Engineer: The target is the light-independent protochlorophyllide reductase subunit B-like C-terminal domain-containing protein from Cyanophyceae.

Target sequence: MPTIENKLWKIRQKIMEWSPEAEAKLKEIPFFVRPAARKKIEKFAIDKQETLITVELYLQAKAKFN

Starting antibody Fv, numbered sequentially along each chain: VH: QVQLVQSGAEVKKPGSSVKVSCKASGGSSSKLNVHWVRQAPGQGLEWMGEISTAYRELDYNQRFKGRVTITADESTSTAYMELSSLRSEDTAVYYCARTFKDPSGIDYEIWGQGTLVTVSS VL: DIVMTQTPLSLSVTPGQPASISCRSSQSLVRSNGMNLLHWYLQKPGQSPQLLIYEASNRASGVPDRFSGSGSGTDFTLKISRVEAEDVGVYYCMQAYGYPYTFGQGTKLEIK

Predicted starting complex, target first:
């Protein structure tokens, strides 16, 4: 496992990365809504102790808000 | 064709409150993603805040120091902006706006017609 | 707050001629994914603002192709290749990179 401590450090610093595929999914919603969507999806990821937004994580978060 | 229809002009005394409504018509989505912008006479544009019911997000311009309250009612497709403790410098036209995608996936915005709020003694 | 500075503040153009409006931000508006959170609006006389360009270079739906946007980071430009009488109004840039979102002071375009 690449370091649980590195993940925890990124979560503590609120460092979130998005895969290119997840960024492409975000562009499917209207542009002015994207900042709100990004904020909410990143919070969902933090609550799951994740530091990378994959397409799978994006879809899980989006389903929660629909 | 989505349209945003705002409530009518108001004349208010200093210290009072105003609540401006912004009703969407012609759309199929119940989700309301609305931002509010005001414009003082002869001046530029000032962002006041936004609400996203799709993502349960609510953000305010902090220069209003808690005087602004933005709400939405999905059942009536209506957003509201309330500004309290009114001052003469709050005299402005207040706009609501929403962003959409066309059938080809290209974004556009619809703005309400604006609501003039005049604050005078 | 991010300060948005437009130049010029006023522009008088002969119909059919090009126009160019500059917008500078007090800090970079580019996200790590390369997206510039800078938008352009036109407010025609007596009307509500209308979106022209979103995210620096994307024309909004229904906007004529004589309008184009360019730039990245802190320096952005709106160009009109051939000004028409219907283009009269005040042009604003807006950043949506950081709260509060802020607009430039506006550039008034007139036909001479």
């Amino acid at each position: 496992m690449p370091t649980i401590e590195n993940k925890l450090w990124k979560i503590r610093q609120k460092i979130m990365e998005w895969s290119p595929e997840a960024e492409a999914k975000l562009k499917e919603i209207p542009f002015f809504v994207r900042p709100a969507a990004r904020k909410k999806i990143e919070k969902f990821a933090i609550d799951k102790q994740e530091t990378l937004i994959t397409v799978e994580l994006y879809l899980q978060a989006k389903a929660k808000f629909n | 064709q989505v349209q945003l229809v705002q409530s009518g002009a108001e004349v208010k005394k200093p210290g009072s409150s105003v609540k401006v409504s912004c009703k969407a018509s012609g759309g199929s989505s119940s989700k309301l993603n609305v931002h509010w912008v005001r414009q003082a006479p002869g001046q530029g544009l000032e962002w006041m805040g936004e609400i996203s019911t799709a993502y349960r997000e609510l953000d305010y311009n902090q220069r209003f120091k808690g005087r602004v309250t933005i709400t939405a009612d999905e059942s009536t497709s209506t957003a509201y902006m309330e500004l309290s403790s009114l001052r003469s410098e709050d005299t402005a036209v207040y706009y609501c706006a929403r962003t959409f995608k066309d059938p080809s996936g290209i974004d556009y915005e619809i703005w309400g017609q604006g609501t003039l709020v005049t604050v005078s003694s | 707050d991010i300060v948005m500075t437009q130049t010029p503040l006023s522009l008088s153009v002969t119909p059919g001629q090009p126009a160019s409006i500059s917008c500078r931000s007090s800090q970079s508006l580019v996200r790590s994914n390369g997206m510039n959170l800078l938008h352009w609006y036109l407010q025609k006389p007596g009307q509500s603002p209308q979106l022209l360009i979103y995210e620096a270079s994307n024309r909004a739906s229904g906007v004529p192709d004589r309008f184009s946007g360019s730039g990245s980071g802190t320096d952005f430009t709106l160009k009109i290749s051939r000004v028409e009488a219907e283009d009269v109004g005040v042009y604003y840039c807006m950043q949506a990179y950081g709260y509060p979102y802020t607009f430039g002071q506006g550039t008034k375009l007139e036909i001479k």

Analyst: All structures and binding effects here are computed predictions, not measurements.

Engineer: Heavy-chain Glu57 touches target Ala36 and forms salt bridges with Lys39 and Lys40. Does E57A bind more tightly or more loosely?

Analyst: More tightly, by prediction, so it becomes the reference, the design to build on and beat. Alanine only grazes the target, while heavy-chain Arg56 gains a backbone hydrogen bond to target Lys40. The salt bridges may not repay the cost of stripping water from their charges.

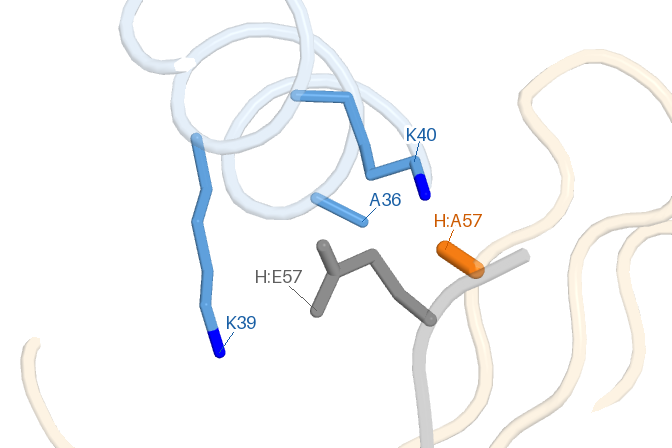
Heavy-chain E57A beside target Ala36, Lys39 and Lys40, with the old side chain gray, the new orange and target residues blue. Dashes in these pictures mark polar contacts in a single prediction; the text follows the consensus of the predictions, so the two can differ.

Engineer: Light-chain Asn33 hydrogen-bonds to target Glu23. What's the verdict on N33H?

Analyst: Unfavourable, with weaker predicted binding. Histidine touches target Pro20 and Glu23 but bonds to the Trp18 backbone instead. Light-chain Ser32 takes over the bond to target Glu23, apparently without fully compensating.

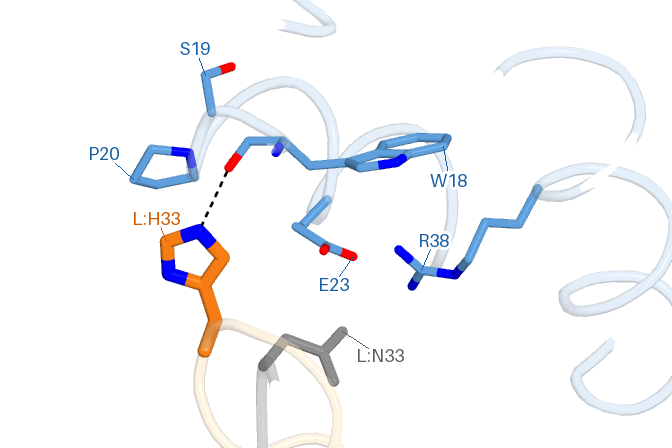
Light-chain N33H with target Trp18, Pro20 and Glu23.

Engineer: Light-chain Ala96 just brushes target Pro35. What is the expected affinity change for A96T?

Analyst: An increase, and the mutation is kept. Threonine reaches target Phe32, probably filling spare room beside the ring.

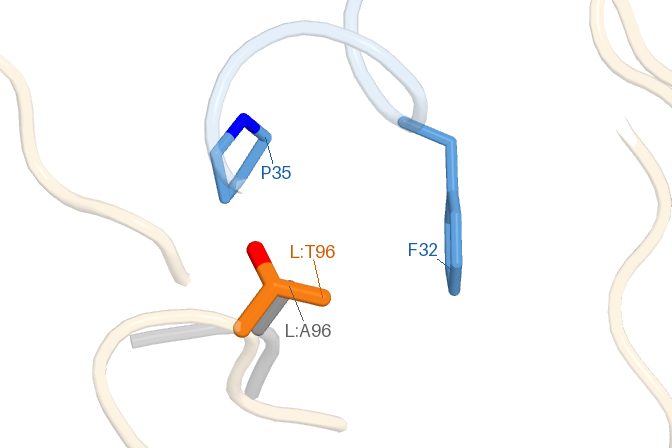
Light-chain A96T with target Phe32 and Pro35.

Engineer: Heavy-chain Tyr55 contacts target Ile29, Val33, Ala37 and Phe65, while light-chain Met35 grazes target Lys27. Evaluate Y55F/M35D: better, worse or equivalent?

Analyst: A better predicted binder, and the new reference. Phenylalanine keeps those contacts except Phe65, and aspartate forms a salt bridge with target Lys27. Either shedding a hydroxyl near a nonpolar patch or pairing the charges could explain it.

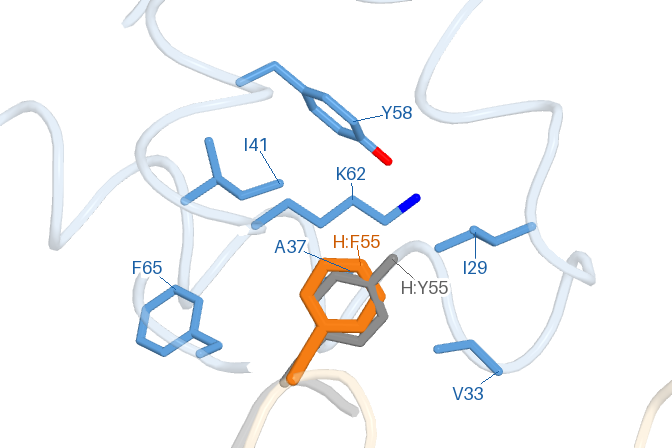
Heavy-chain Y55F with target Ile29, Val33, Ala37 and Phe65.

Engineer: Heavy-chain Phe55 rests on target Ile29, Val33 and Ala37, and light-chain Tyr101 on target Phe32. True or false: F55L/Y101F and the reference bind about equally?

Analyst: True, as modelled, so the reference stays. Leucine trades target Ile29 for Ala36, Phe65 and a backbone hydrogen bond to Lys40; light-chain Phe101 adds target Pro35. Both seem to preserve adequate nonpolar contact.

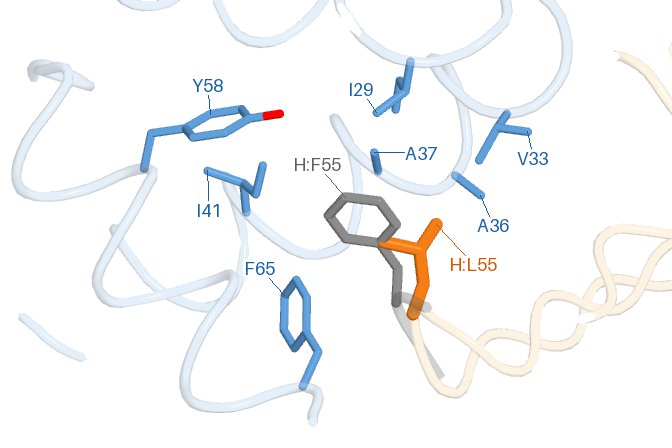
Heavy-chain F55L with target Ile29, Val33, Ala36, Ala37 and Phe65.

Engineer: Heavy-chain Asp107 touches target Pro30 and Phe31, hydrogen-bonds to the Phe31 backbone and pairs with Arg34. Heavy-chain Glu109 also touches target Phe31. Is D107R/E109I tighter or looser?

Analyst: Far looser, the prediction says. Neither new residue can be placed reliably. Arginine might repel target Arg34, but the two mutations' effects cannot be separated.

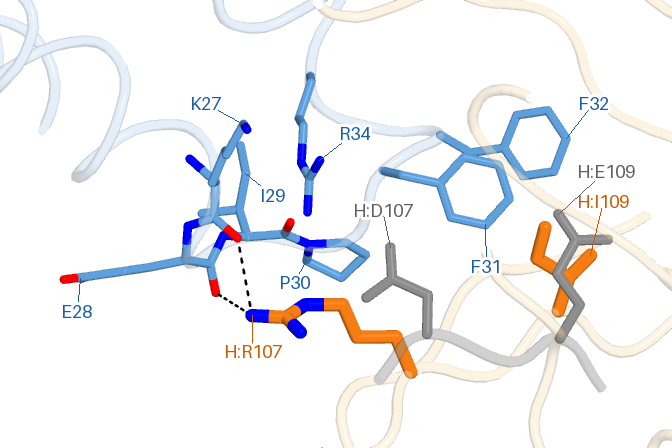
Heavy-chain D107R/E109I with target Pro30, Phe31 and Arg34.

Engineer: Light-chain Asn33 bonds to target Glu23, and light-chain Asp35 pairs with target Lys27. What's the verdict on N33L/D35M?

Analyst: Unfavourable: computed binding weakens. Leucine lies against target Pro20 and Glu23, and methionine makes only glancing contacts. Losing the hydrogen bond, the salt bridge or both probably costs binding, although light-chain Ser32 again bonds to target Glu23.

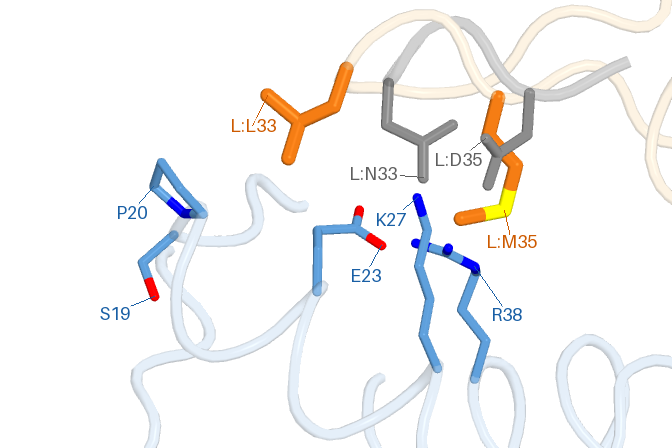
Light-chain N33L/D35M with target Pro20, Glu23 and Lys27.

Engineer: Heavy-chain Asp59 forms a salt bridge with target Lys39. What affinity change is expected for D59L?

Analyst: None to speak of, so aspartate stays. Leucine meets target Ala36, perhaps offsetting the lost charge pair.

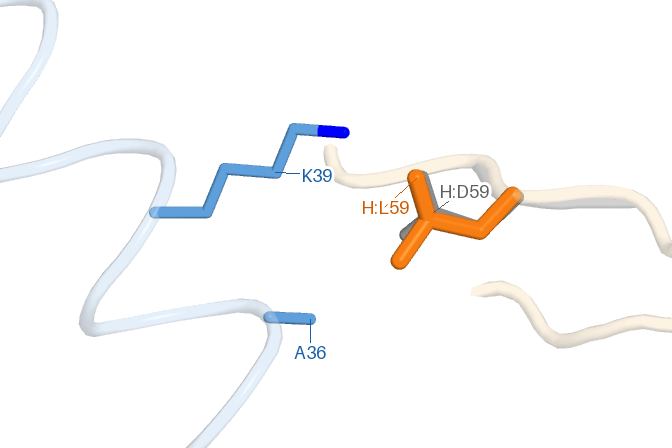
Heavy-chain D59L with target Ala36 and Lys39.

Engineer: Light-chain Tyr54, in the framework, lies against target Phe31. Is Y54L better, worse or equivalent?

Analyst: A worse binder in the model. Leucine still meets Phe31, but heavy-chain Thr99 and Asp107 lose contact with target Pro30. The aromatic ring may help seat this stretch of the target.

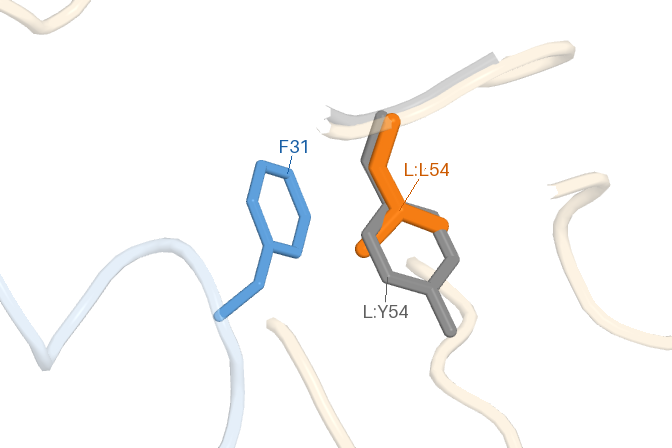
Light-chain Y54L with target Phe31.

Engineer: Heavy-chain Thr53 skims target Phe65, and heavy-chain Phe55 covers target Ile29, Val33 and Ala37. True or false: T53V/F55I binds about as well as the reference?

Analyst: True, by prediction, and neither is kept. Valine makes no lasting contact, while isoleucine makes the same contacts as leucine at 55. That patch seems to accept several hydrophobic shapes.

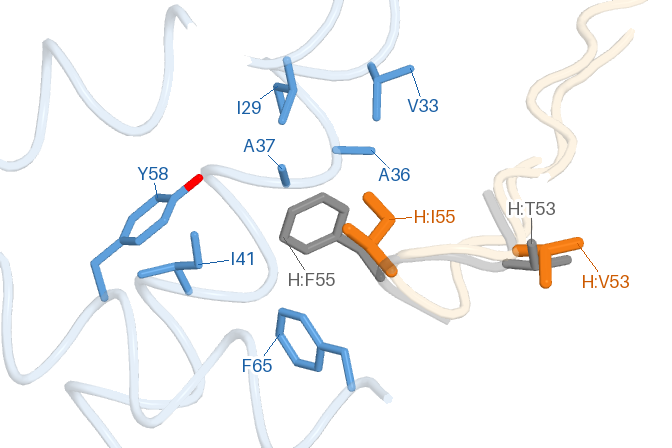
Heavy-chain T53V/F55I with target Val33, Ala36, Ala37 and Phe65.

Engineer: Heavy-chain His35 sits against target Phe32. Does H35W bind more tightly or more loosely?

Analyst: More loosely, as computed. Tryptophan keeps that contact, but light-chain Met94, Thr96 and Tyr101 all lose theirs with target Phe32. Its bulk likely crowds the pocket the two chains share.

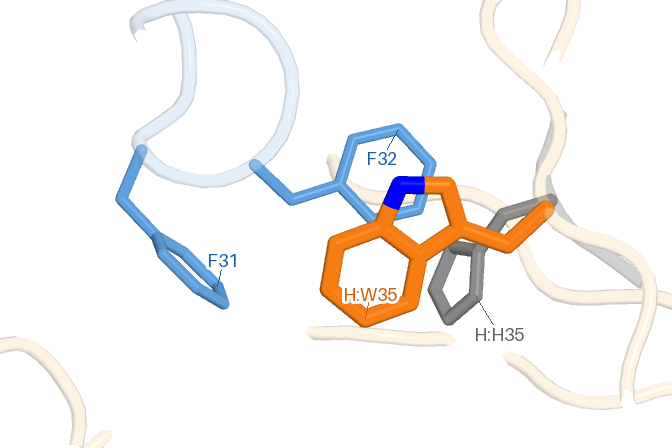
Heavy-chain H35W with target Phe31 and Phe32.

Engineer: Heavy-chain Phe55 contacts target Ile29, Val33 and Ala37, and heavy-chain Glu109 contacts target Phe31. What's the verdict on F55Y/E109W?

Analyst: Unfavourable, with far weaker predicted binding. Tyrosine keeps the same contacts, but tryptophan meets target Phe32 instead. Heavy-chain His35 loses that ring, and heavy-chain Thr99 loses target Pro30 and Phe31. This rearrangement suggests tryptophan is disruptive, though no design isolates it.

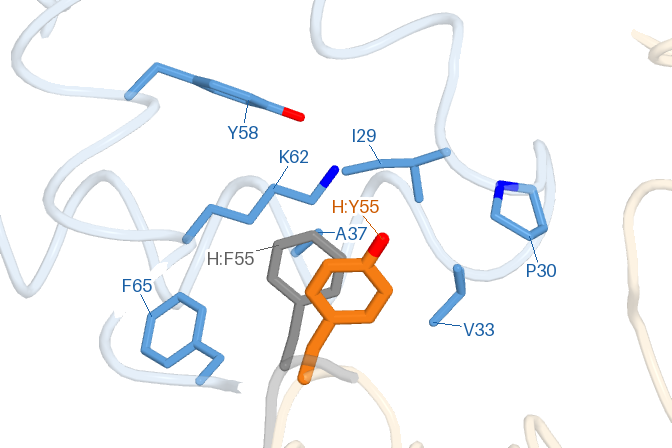
Heavy-chain F55Y with target Ile29, Val33 and Ala37.

Engineer: Heavy-chain Asn33 touches target Val33. What is the expected affinity change for N33T?

Analyst: Essentially none, so the reference stands. Threonine keeps the contact, while heavy-chain Phe55 shifts toward target Ile41 and Lys62. Either small side chain appears sufficient.

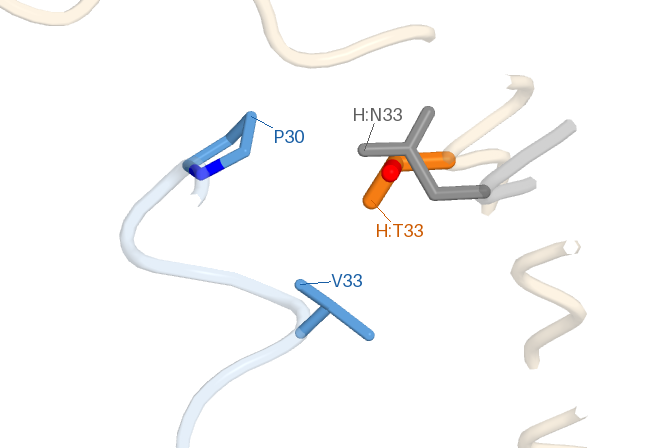
Heavy-chain N33T with target Pro30 and Val33.

Engineer: Heavy-chain Ala57 hardly reaches target Ala36 and Lys40. Evaluate A57D: better, worse or equivalent?

Analyst: Equivalent in predicted binding, so alanine stays. Aspartate contacts both and restores a salt bridge to target Lys39. As with glutamate, pairing charges here seems to offer no net advantage.

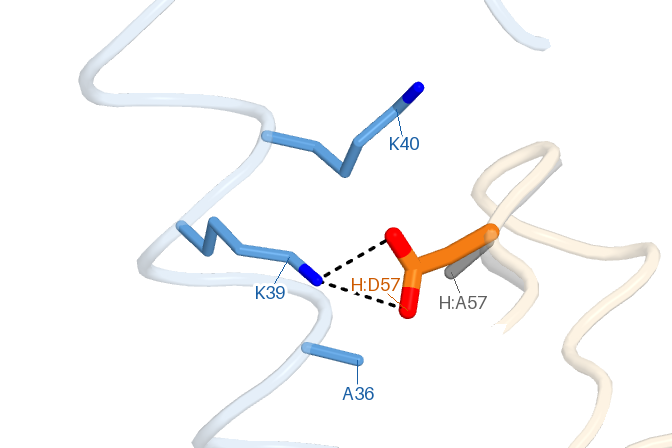
Heavy-chain A57D with target Ala36, Lys39 and Lys40.

Engineer: Heavy-chain Thr53 lightly touches target Phe65. True or false: T53Y and the reference bind about equally?

Analyst: True in the model, and threonine stays. Tyrosine only brushes target Asn66, suggesting a peripheral position.

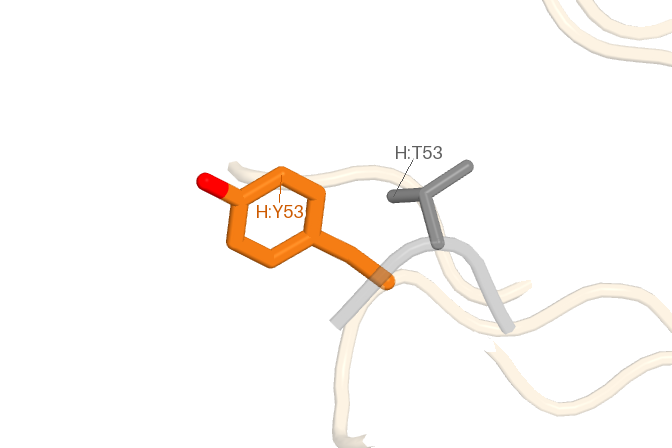
Heavy-chain T53Y, with no target residue near enough to draw.

Engineer: Light-chain Arg31 lies against the similarly charged target Arg38, and light-chain His39 against target Phe31. Is R31L/H39F tighter or looser?

Analyst: It is predicted to be far looser. Leucine scarcely reaches target Arg38, phenylalanine still meets target Phe31, heavy-chain Phe55 shifts, and heavy-chain Thr99 loses target Pro30. These contacts don't clearly explain so large a loss or single out either mutation.

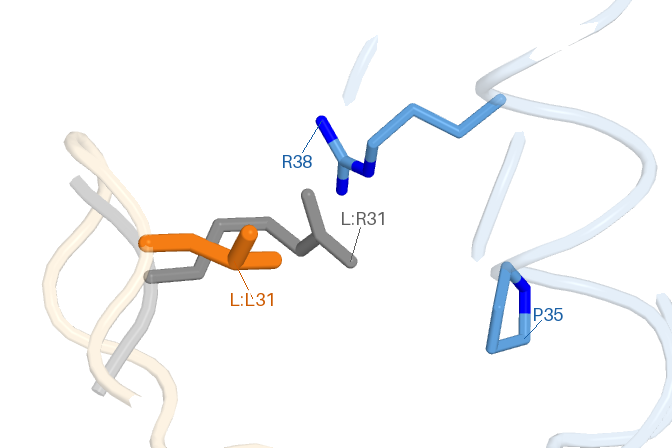
Light-chain R31L with target Pro35 and Arg38.

Engineer: Light-chain Tyr101 touches target Phe32. What's the verdict on Y101F alone?

Analyst: Neutral: predicted binding is about the same, and tyrosine stays. Phenylalanine holds target Phe32 and adds Pro35, so the hydroxyl looks dispensable.

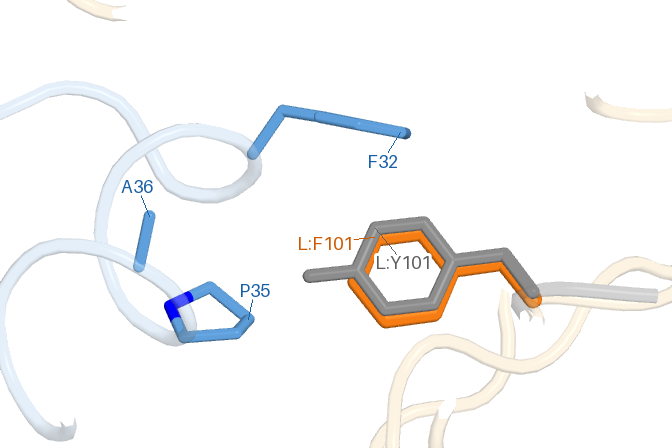
Light-chain Y101F with target Phe32, Pro35 and Ala36.

Engineer: Heavy-chain Ser52 grazes target Val33. What affinity change is expected for S52I?

Analyst: None of note, so it isn't kept. Isoleucine sits more fully against target Val33 and heavy-chain Phe55 gains contacts, but extra packing here apparently adds little.

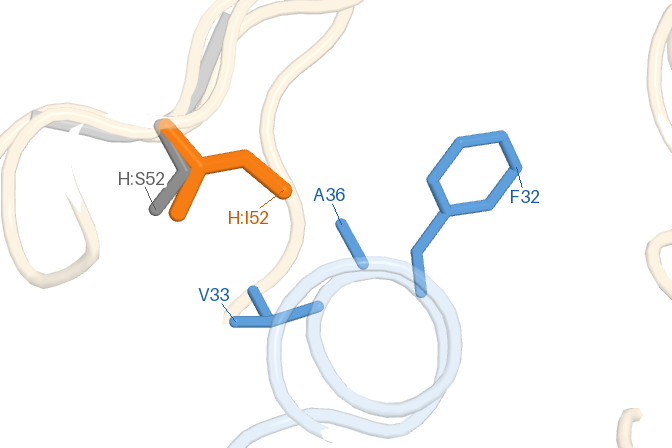
Heavy-chain S52I with target Phe32, Val33 and Ala36.

Engineer: Which design is best overall?

Analyst: Heavy-chain Y55F/E57A with light-chain M35D/A96T, predicted to bind far better than the start.

Its sequence: VH: QVQLVQSGAEVKKPGSSVKVSCKASGGSSSKLNVHWVRQAPGQGLEWMGEISTAFRALDYNQRFKGRVTITADESTSTAYMELSSLRSEDTAVYYCARTFKDPSGIDYEIWGQGTLVTVSS VL: DIVMTQTPLSLSVTPGQPASISCRSSQSLVRSNGDNLLHWYLQKPGQSPQLLIYEASNRASGVPDRFSGSGSGTDFTLKISRVEAEDVGVYYCMQTYGYPYTFGQGTKLEIK

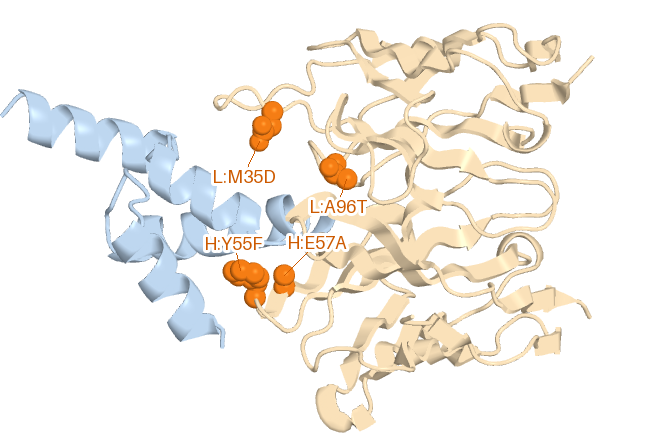
The whole final complex, with the target pale blue, the binder pale orange and side chains that differ from the start as orange spheres.

Engineer: What does this target want from a binder?

Analyst: The predictions favor a close fit around target Phe31 and Phe32. Light-chain His39, Leu51 and Tyr54 and heavy-chain Thr99, Asp107 and Glu109 surround the first, with aromatic tyrosine preferred to leucine at 54. The second suits heavy-chain His35, with light-chain Met94, Thr96 and an aromatic ring at 101. Heavy-chain position 55 accepts several hydrophobic side chains.

Around that core, the favored design offers polar partners: light-chain Asn33 for target Glu23, light-chain Asp35 for target Lys27, and heavy-chain Asp107 for target Arg34, though neither aspartate is varied alone. Salt bridges to target Lys39 appear optional, and heavy-chain position 57 does better with alanine or aspartate than glutamate.

The predictions argue against tryptophan at heavy-chain 35, histidine at light-chain 33, and making light-chain 33 and 35 both nonpolar. They argue most strongly against the paired changes that replace heavy-chain Asp107, heavy-chain Glu109 or light-chain His39 beside target Phe31.